User: The target is a DUF433 domain-containing protein, possibly just one domain of it: MPTTVAKYRYITKDTMIHGGEPVIIGTRFPVRSVVFYTVKEGMLPEELVKEFPQLTLAAIYEALSYYYDHRDEIDSLLAVGKFTVL

The starting design is a 92-residue minibinder: SSIAAQVAPILSVLKSEKQREKFLNQLKKAVENNPEGIELSRKELKELLKQQGIEIKDEEIVRKIWRALVWDGLDKKILQEILDEFERAVNQ

Computed backbone of the complex, before any changes:
């Protein structure tokens, strides 16, 4: 029975990595972080690869594809707190 | 690069013991609240430092600090090592 991971070449879920949230295969870099830096903060995919060289453009664009098909899942993960003292 | 080398740029812009202690406390809270890693943009980092009276004009220094805090790092073990090294440096 195929899963969303089976549909995606570069994305996997492993309960030992960030509690099983979708990450880029071979890394601990989650899809939520790709969305954060590109969609929310306006970083270009090419800039993201420069900063995190474990990533590829192909994986980044697939993570964005995953996001637009699973917005509720990823948006819920992005609602977690971060540096909030401004 | 070593953890100490990653912390050094942070220490270079925090000129007083008070600034260092305040930043360390903010970092401790961020680690406690984000055990799987810190989501922080370079824009947010610059705003955080500006609130402490620190305005960094050299974007490469900002990038180095940001990279050290966010780094390879969505790995909580590495994030904890950076926190420990920063705390060690602040207490010397």
């Amino acid at each position: 029975m195929p899963t969303t991971v089976a549909k995606y070449r570069y994305i996997t879920k492993d309960t030992m990595i960030h509690g099983g949230e979708p990450v880029i295969i071979g890394t601990r870099f989650p899809v939520r972080s790709v969305v954060f830096y590109t969609v929310k903060e306006g970083m270009l995919p090419e800039e993201l690869v420069k900063e995190f060289p474990q990533l590829t453009l192909a994986a980044i664009y697939e993570a964005l594809s995953y996001y637009y098909d699973h917005r509720d899942e990823i948006d819920s993960l992005l609602a977690v707190g971060k540096f909030t003292v401004l | 690069s070593s953890i100490a080398a990653q912390v050094a740029p942070i220490l270079s812009v925090l000129k007083s013991e008070k600034q260092r202690e305040k930043f360390l406390n903010q970092l401790k809270k961020a680690v406690e609240n984000n055990p799987e890693g810190i989501e922080l943009s370079r824009k947010e980092l610059k705003e955080l430092l500006k609130q402490q009276g620190i305005e960094i004009k050299d974007e490469e220094i900002v990038r180095k600090i940001w990279r050290a805090l966010v780094w390879d790092g969505l790995d909580k073990k590495i994030l904890q090592e950076i926190l420990d090294e920063f705390e060690r440096a602040v207490n010397q």

Where does it sit?

Expert: The binder's loop from Glu36 to Ser41 lies against target His18, Arg28, Arg32, Ser33, Phe36, Tyr37 and Glu41. Its fourth helix covers target Tyr37, Met43, Glu51 and Phe52, and its third adds salt bridges. Every structure and binding outcome here is computed, not measured.

User: Call the best binder so far the parent. Its Val70 rests on target Phe52, which its Trp71 grazes. Is a variant with valine 70 to methionine and tryptophan 71 to lysine worse at binding?

Expert: No, it's predicted to be far better, and becomes the parent. Met70 stays on target Phe52, Lys71 makes a backbone hydrogen bond to target Gln54, and the pose shifts. Flexible side chains may let the helix settle better, but neither mutation can be credited alone.

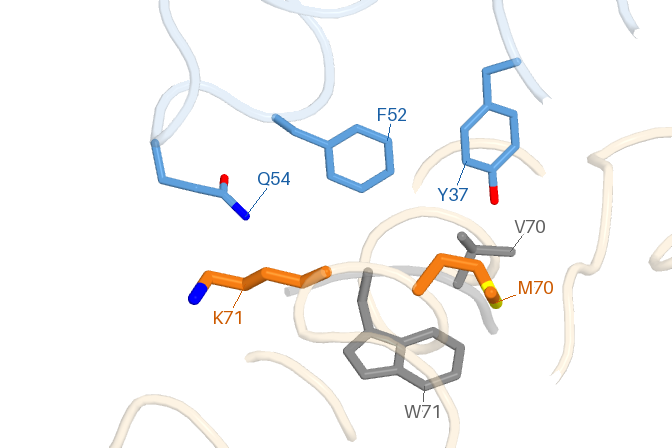
Valine 70 to methionine and tryptophan 71 to lysine, old side chains gray and new orange, with target Tyr37, Phe52 and Gln54 in blue. Dashes in these pictures mark polar contacts in a single prediction; a bond that most other predictions lack is treated as absent in the text.

User: Arg67, in the same binder helix, forms a salt bridge and a hydrogen bond with target Glu51. Would arginine 67 to leucine count as affinity-maturing?

Expert: No, it sharply erodes predicted affinity. Leu67 leans on target Met43 instead, a hydrophobic contact that apparently cannot replace the charge pairing.

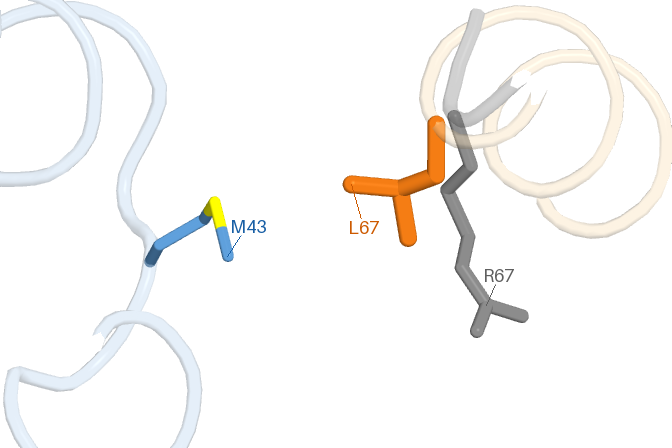
Arginine 67 to leucine near target Met43, with the old binder overlaid on the new pose.

User: The binder's loop residue Gly37 only brushes target Arg32 and Gly81. Should I expect glycine 37 to arginine to boost binding?

Expert: Yes, a boost is predicted, and this becomes the parent. Arg37 forms a salt bridge with target Glu21, lies against target Arg32 and Leu77, and bonds backbone to backbone with target Gly81. Filling that space probably outweighs having two positive charges close together.

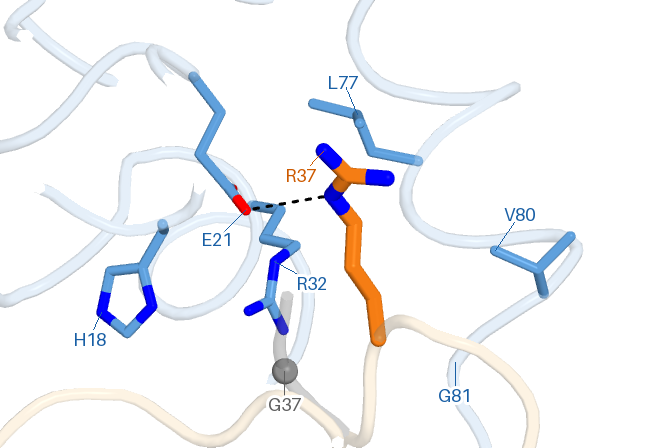
Glycine 37 to arginine among target Glu21, Arg32, Leu77 and Gly81.

User: Binder Glu39 pairs with target Arg32 and hydrogen-bonds to target Ser33, while binder Arg67 holds target Glu51. With glutamate 39 to arginine and arginine 67 to valine, does it bind less well?

Expert: Yes, far less well in the prediction, which finds no reliable pose. Two salt bridges are removed and Arg39 could repel target Arg32, though this step cannot apportion the damage.

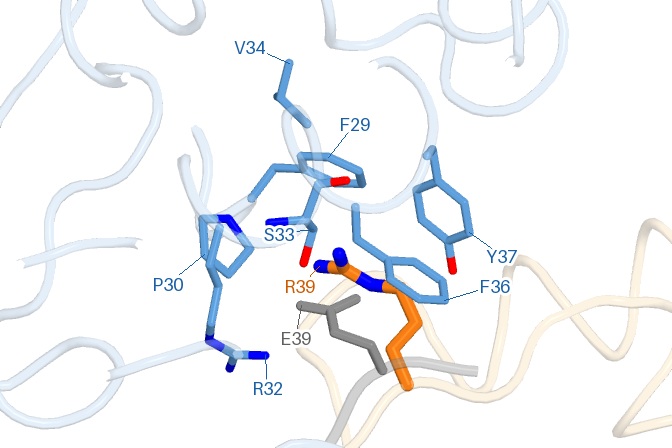
Glutamate 39 to arginine, overlaid on the parent's pose, near target Arg32, Ser33 and Phe36.

User: Binder Ile38 touches target Phe83, and its backbone bonds to target Arg32. Isoleucine 38 to proline: good or bad for binding?

Expert: Neither, really. Predicted binding holds steady, so the parent stays. Pro38 still meets target Phe83, which may be enough here.

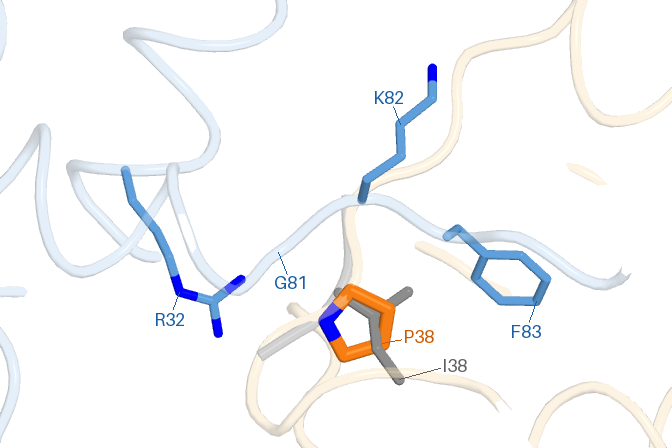
Isoleucine 38 to proline beside target Arg32 and Phe83.

User: Gln26, in the binder's second helix, skims target Phe83 and Val85. Is the glutamine 26 to isoleucine variant worse than the parent?

Expert: No, it's predicted to be better, and is carried forward. Ile26 only grazes target Val85, though binder Lys29 now rests on that valine. A nonpolar residue may suit this hydrophobic patch, but the contacts explain little.

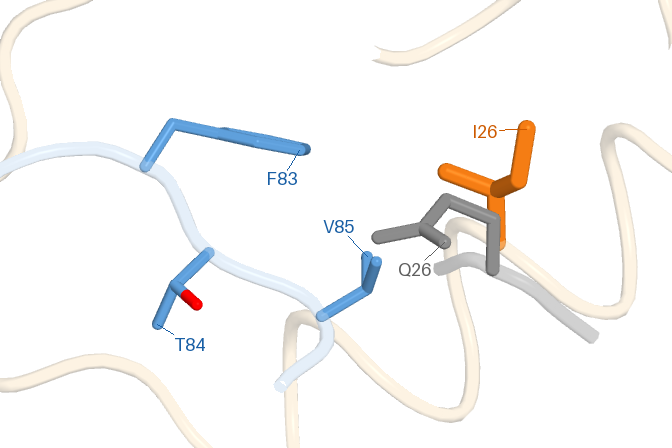
Glutamine 26 to isoleucine near target Phe83, Thr84 and Val85.

User: Pro35 in the binder loop sits on target Val80. Would proline 35 to glycine mature affinity?

Expert: No, computed affinity stays flat, and the parent is kept. Gly35 hardly reaches that valine, suggesting the contact matters little.

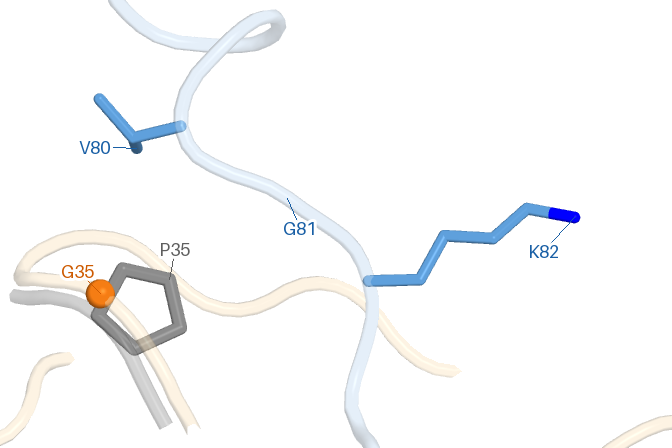
Proline 35 to glycine beside target Val80.

User: Leu74, in a later binder loop, touches target Phe83 and bonds through its backbone to target Arg32. Should leucine 74 to methionine boost binding?

Expert: No, expect no real change. Met74 loses the packing but keeps the backbone bond, perhaps the more useful contact. Leucine stays.

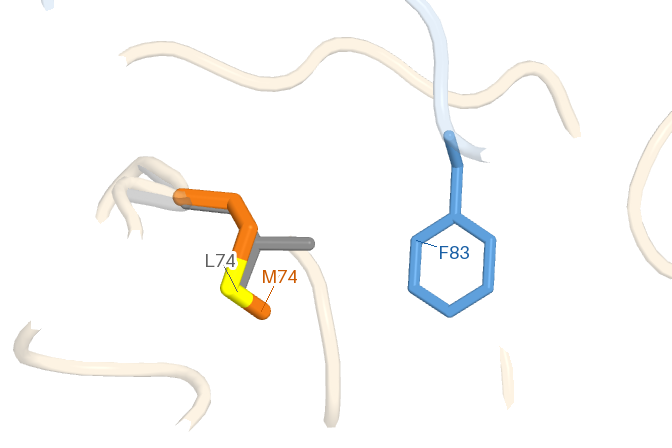
Leucine 74 to methionine near target Phe83.

User: Binder Ile26 grazes target Val85, and binder Arg37 meets target Glu21, Arg32 and Leu77. Do isoleucine 26 to leucine and arginine 37 to lysine together weaken binding?

Expert: No, the variant is modelled to bind about as well, and isn't adopted. Leu26 lies against target Phe83 and Val85, while Lys37 retains the salt bridge and packing. Both mutations preserve the chemistry, which likely explains the tie.

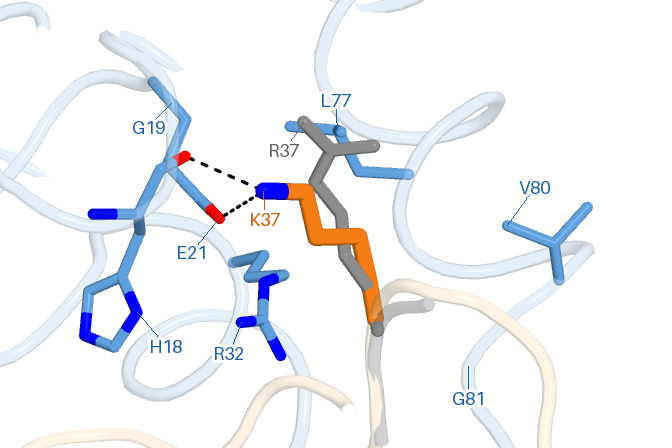
Arginine 37 to lysine among target His18, Glu21, Arg32 and Leu77.

User: The binder's loop residue Asn34 contacts target Phe83 and Thr84, bonding to the latter's backbone. Asparagine 34 to serine, plus arginine 37 to tyrosine at that salt bridge: good idea or bad?

Expert: Neither; predicted binding holds and the parent stands. Ser34 keeps the hydrogen bond, and Tyr37 spreads over target Glu21, Arg32, Leu77 and Val80. Filling this space may matter more than carrying a charge.

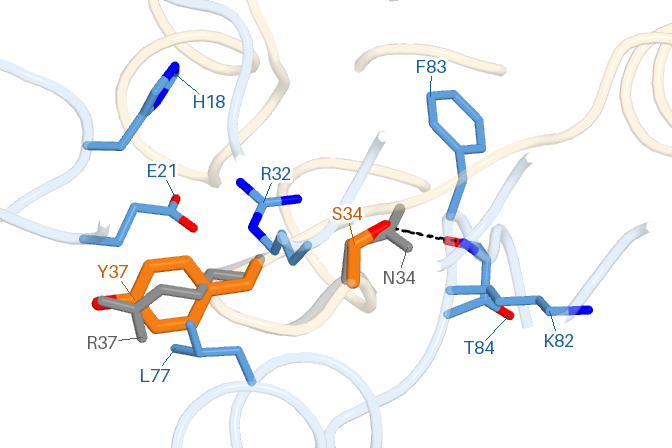
Asparagine 34 to serine and arginine 37 to tyrosine near target Glu21, Arg32, Leu77 and Thr84.

User: Is asparagine 34 to serine alone, beside target Phe83 and Thr84, worse than the parent?

Expert: No, they're predicted to be comparable, so Asn34 stays. Serine gives up the packing but still bonds to the backbone of target Thr84, which seems sufficient.

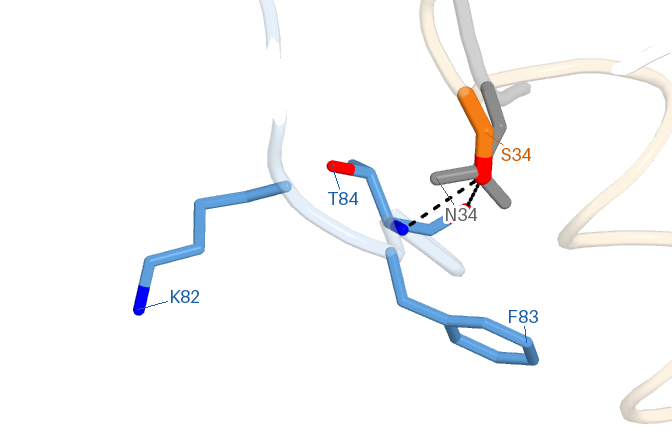
Asparagine 34 to serine beside target Phe83 and Thr84.

User: Binder Arg67 pairs with target Glu51, and the binder's loop residue Gly73 brushes target His18, Arg28 and Pro30. Would arginine 67 to tyrosine with glycine 73 to glutamate be affinity-maturing?

Expert: No, predicted affinity falls steeply. Tyr67 scarcely reaches target Glu51, while Glu73 contacts target Arg28 and Phe29. Losing the salt bridge is a plausible cause, as with Leu67, but Glu73 may contribute.

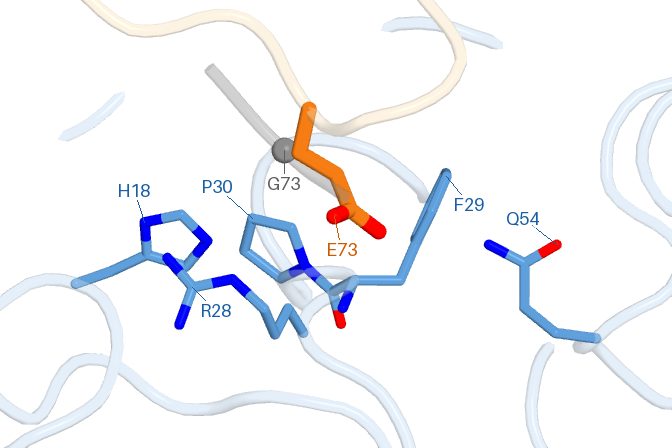
Glycine 73 to glutamate near target His18, Arg28, Phe29 and Pro30.

User: Back to binder Pro35, on target Val80. Should I expect a boost from proline 35 to arginine?

Expert: No, expect about the same binding, leaving the parent unchanged. Arg35 also rests on that valine. With glycine tolerated too, the position looks permissive.

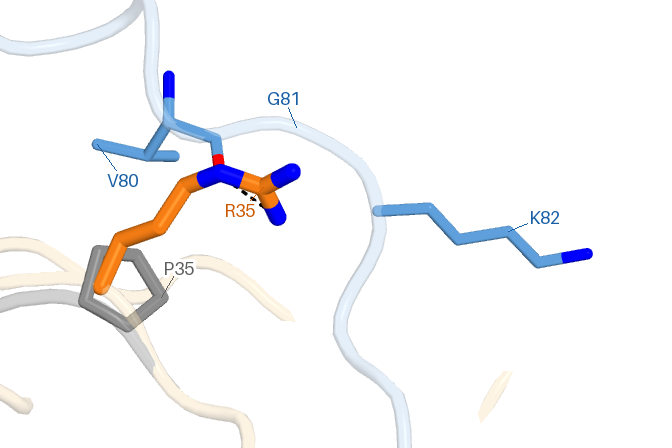
Proline 35 to arginine beside target Val80, Gly81 and Lys82.

User: Arg42, in the binder's third helix, also forms a salt bridge with target Glu51. Does the arginine 42 to lysine variant bind less well?

Expert: No, about as well by prediction, and the parent stays. Lys42 has no consistent target contact, so this bridge seems dispensable, perhaps because binder Arg63 and Arg67 already engage that glutamate.

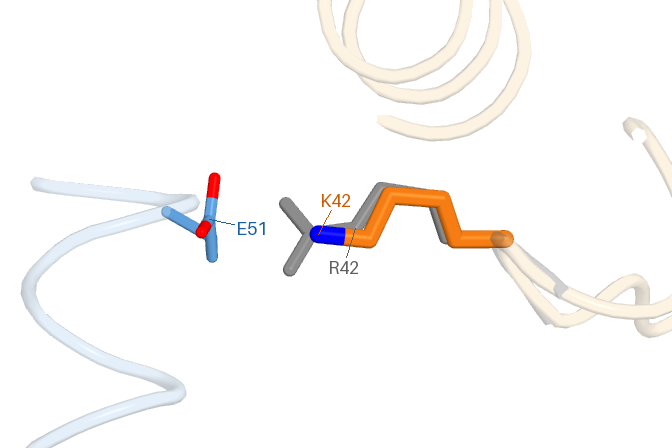
Arginine 42 to lysine near target Glu51.

User: Ser41 in the binder loop nestles against target Phe36 and Glu41. Serine 41 to methionine: good or bad for binding?

Expert: Bad; predicted binding drops sharply, and no dependable pose emerges. There may be no room for the longer side chain.

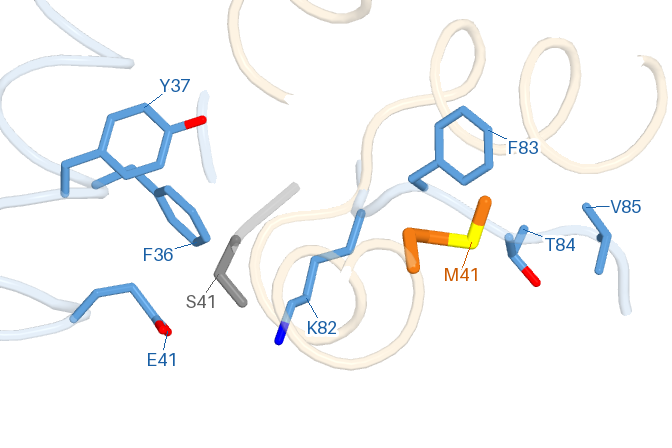
Serine 41 to methionine, overlaid on the parent's pose, near target Phe36, Tyr37 and Glu41.

User: Trp66, in the binder's fourth helix, lies against target Tyr37, Glu51 and Phe52 and hydrogen-bonds to the tyrosine. Is the tryptophan 66 to valine variant worse?

Expert: Yes, it's predicted to be worse. Val66 only skims target Tyr37. It is probably too small to cover this aromatic patch, and its side chain cannot hydrogen-bond.

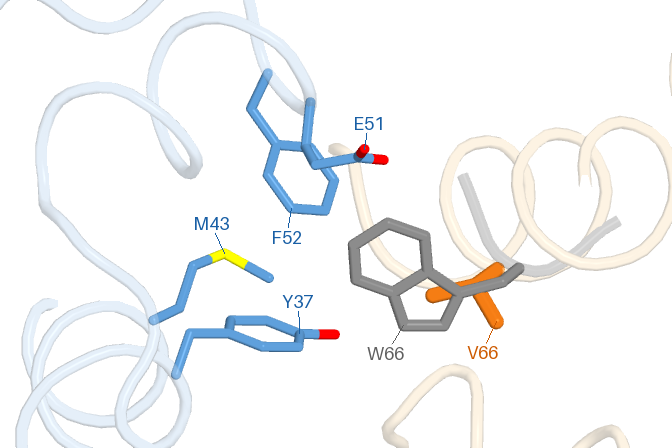
Tryptophan 66 to valine among target Tyr37, Met43, Glu51 and Phe52.

User: Ala30, in the binder's second helix, touches target Phe83, and binder Asn34 bonds to target Thr84. Would alanine 30 to aspartate with asparagine 34 to histidine mature affinity?

Expert: No, this step greatly erodes computed affinity. Asp30 makes no lasting contact, and His34 moves to target Gly81, losing the hydrogen bond. A charge beside the phenyl ring, the bulkier histidine, or both could be responsible.

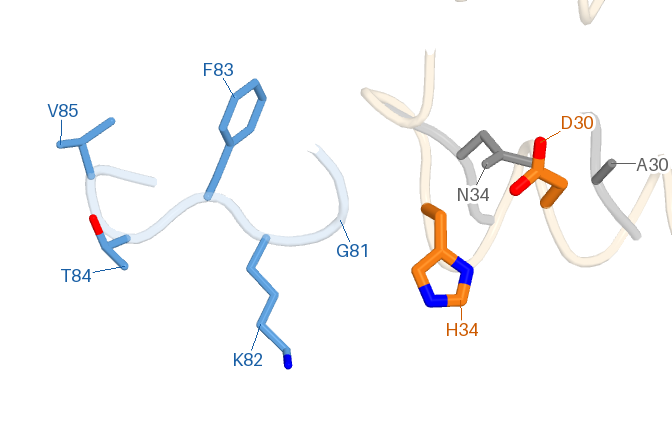
Alanine 30 to aspartate and asparagine 34 to histidine near target Gly81, Phe83 and Thr84.

User: Asn33, in that same binder helix, touches target Leu86. Should asparagine 33 to arginine boost binding?

Expert: No, expect no real change, so the parent is kept. Arg33 lies along target Val85 and Leu86 and bonds to their backbones. Extra bonds at a possibly mobile chain end may be worth little.

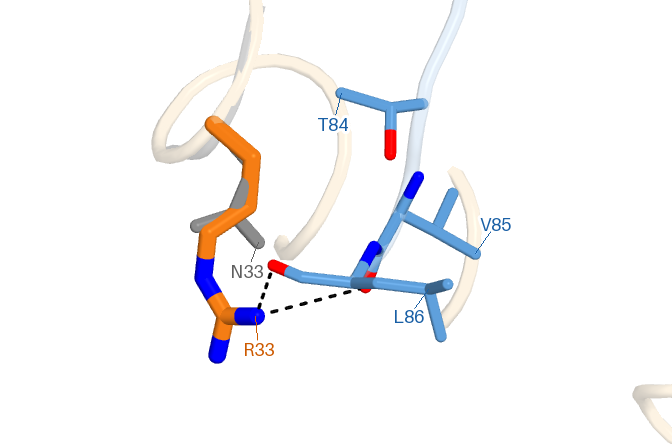
Asparagine 33 to arginine beside target Val85 and Leu86.

User: Leu40 in the binder loop presses on target Phe83, and its backbone bonds to target Tyr37. Leucine 40 to asparagine: good idea or bad?

Expert: Bad for predicted binding, which plunges, leaving the pose uncertain. A polar amide probably substitutes poorly for leucine against the aromatic ring.

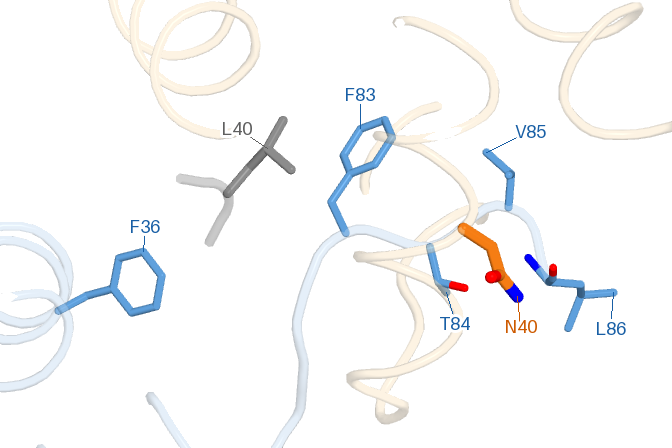
Leucine 40 to asparagine, overlaid on the parent's pose, near target Phe36, Phe83 and Val85.

User: Which design comes out best?

Expert: The one carrying glutamine 26 to isoleucine, glycine 37 to arginine, valine 70 to methionine and tryptophan 71 to lysine. Its interface is confidently modelled, and it is predicted to bind far better than the start: SSIAAQVAPILSVLKSEKQREKFLNILKKAVENNPERIELSRKELKELLKQQGIEIKDEEIVRKIWRALMKDGLDKKILQEILDEFERAVNQ

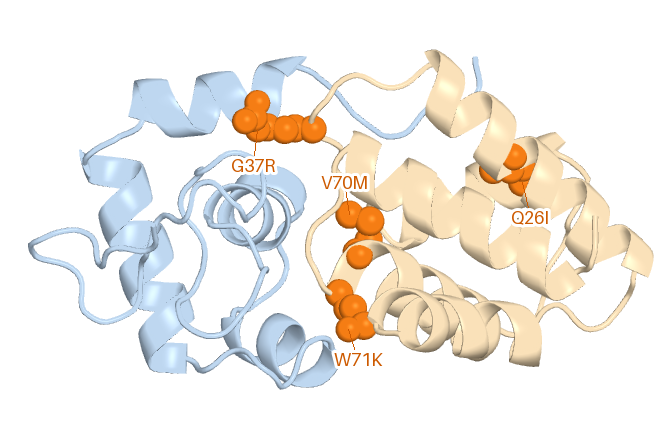
The final complex, target pale blue and binder pale orange, with side chains that differ from the start as orange spheres.

User: What does this target want from a binder?

Expert: The predictions favor a close-fitting binder loop: a sizeable side chain at 37 against target Arg32 and Leu77, hydrophobic Leu40 on target Phe83, and a small residue at 41. They probably also favor binder Glu39 opposite target Arg32, and a compact hydrogen-bonding residue at binder position 34.

In the binder's fourth helix, they favor aromatic Trp66 over target Tyr37 and Phe52, positive Arg67 at target Glu51, and Met70 with Lys71 as a pair. In its second helix, nonpolar residues at 26 and perhaps 30 suit target Phe83 and Val85.

Binder positions 33, 35, 38, 42 and 74 tolerate the substitutions tried. The predictions argue against replacing binder Arg67, shrinking Trp66, making Leu40 polar or enlarging Ser41. Less certainly, since each comes with a second mutation, they also disfavor reversing the charge at 39 or adding one at 30.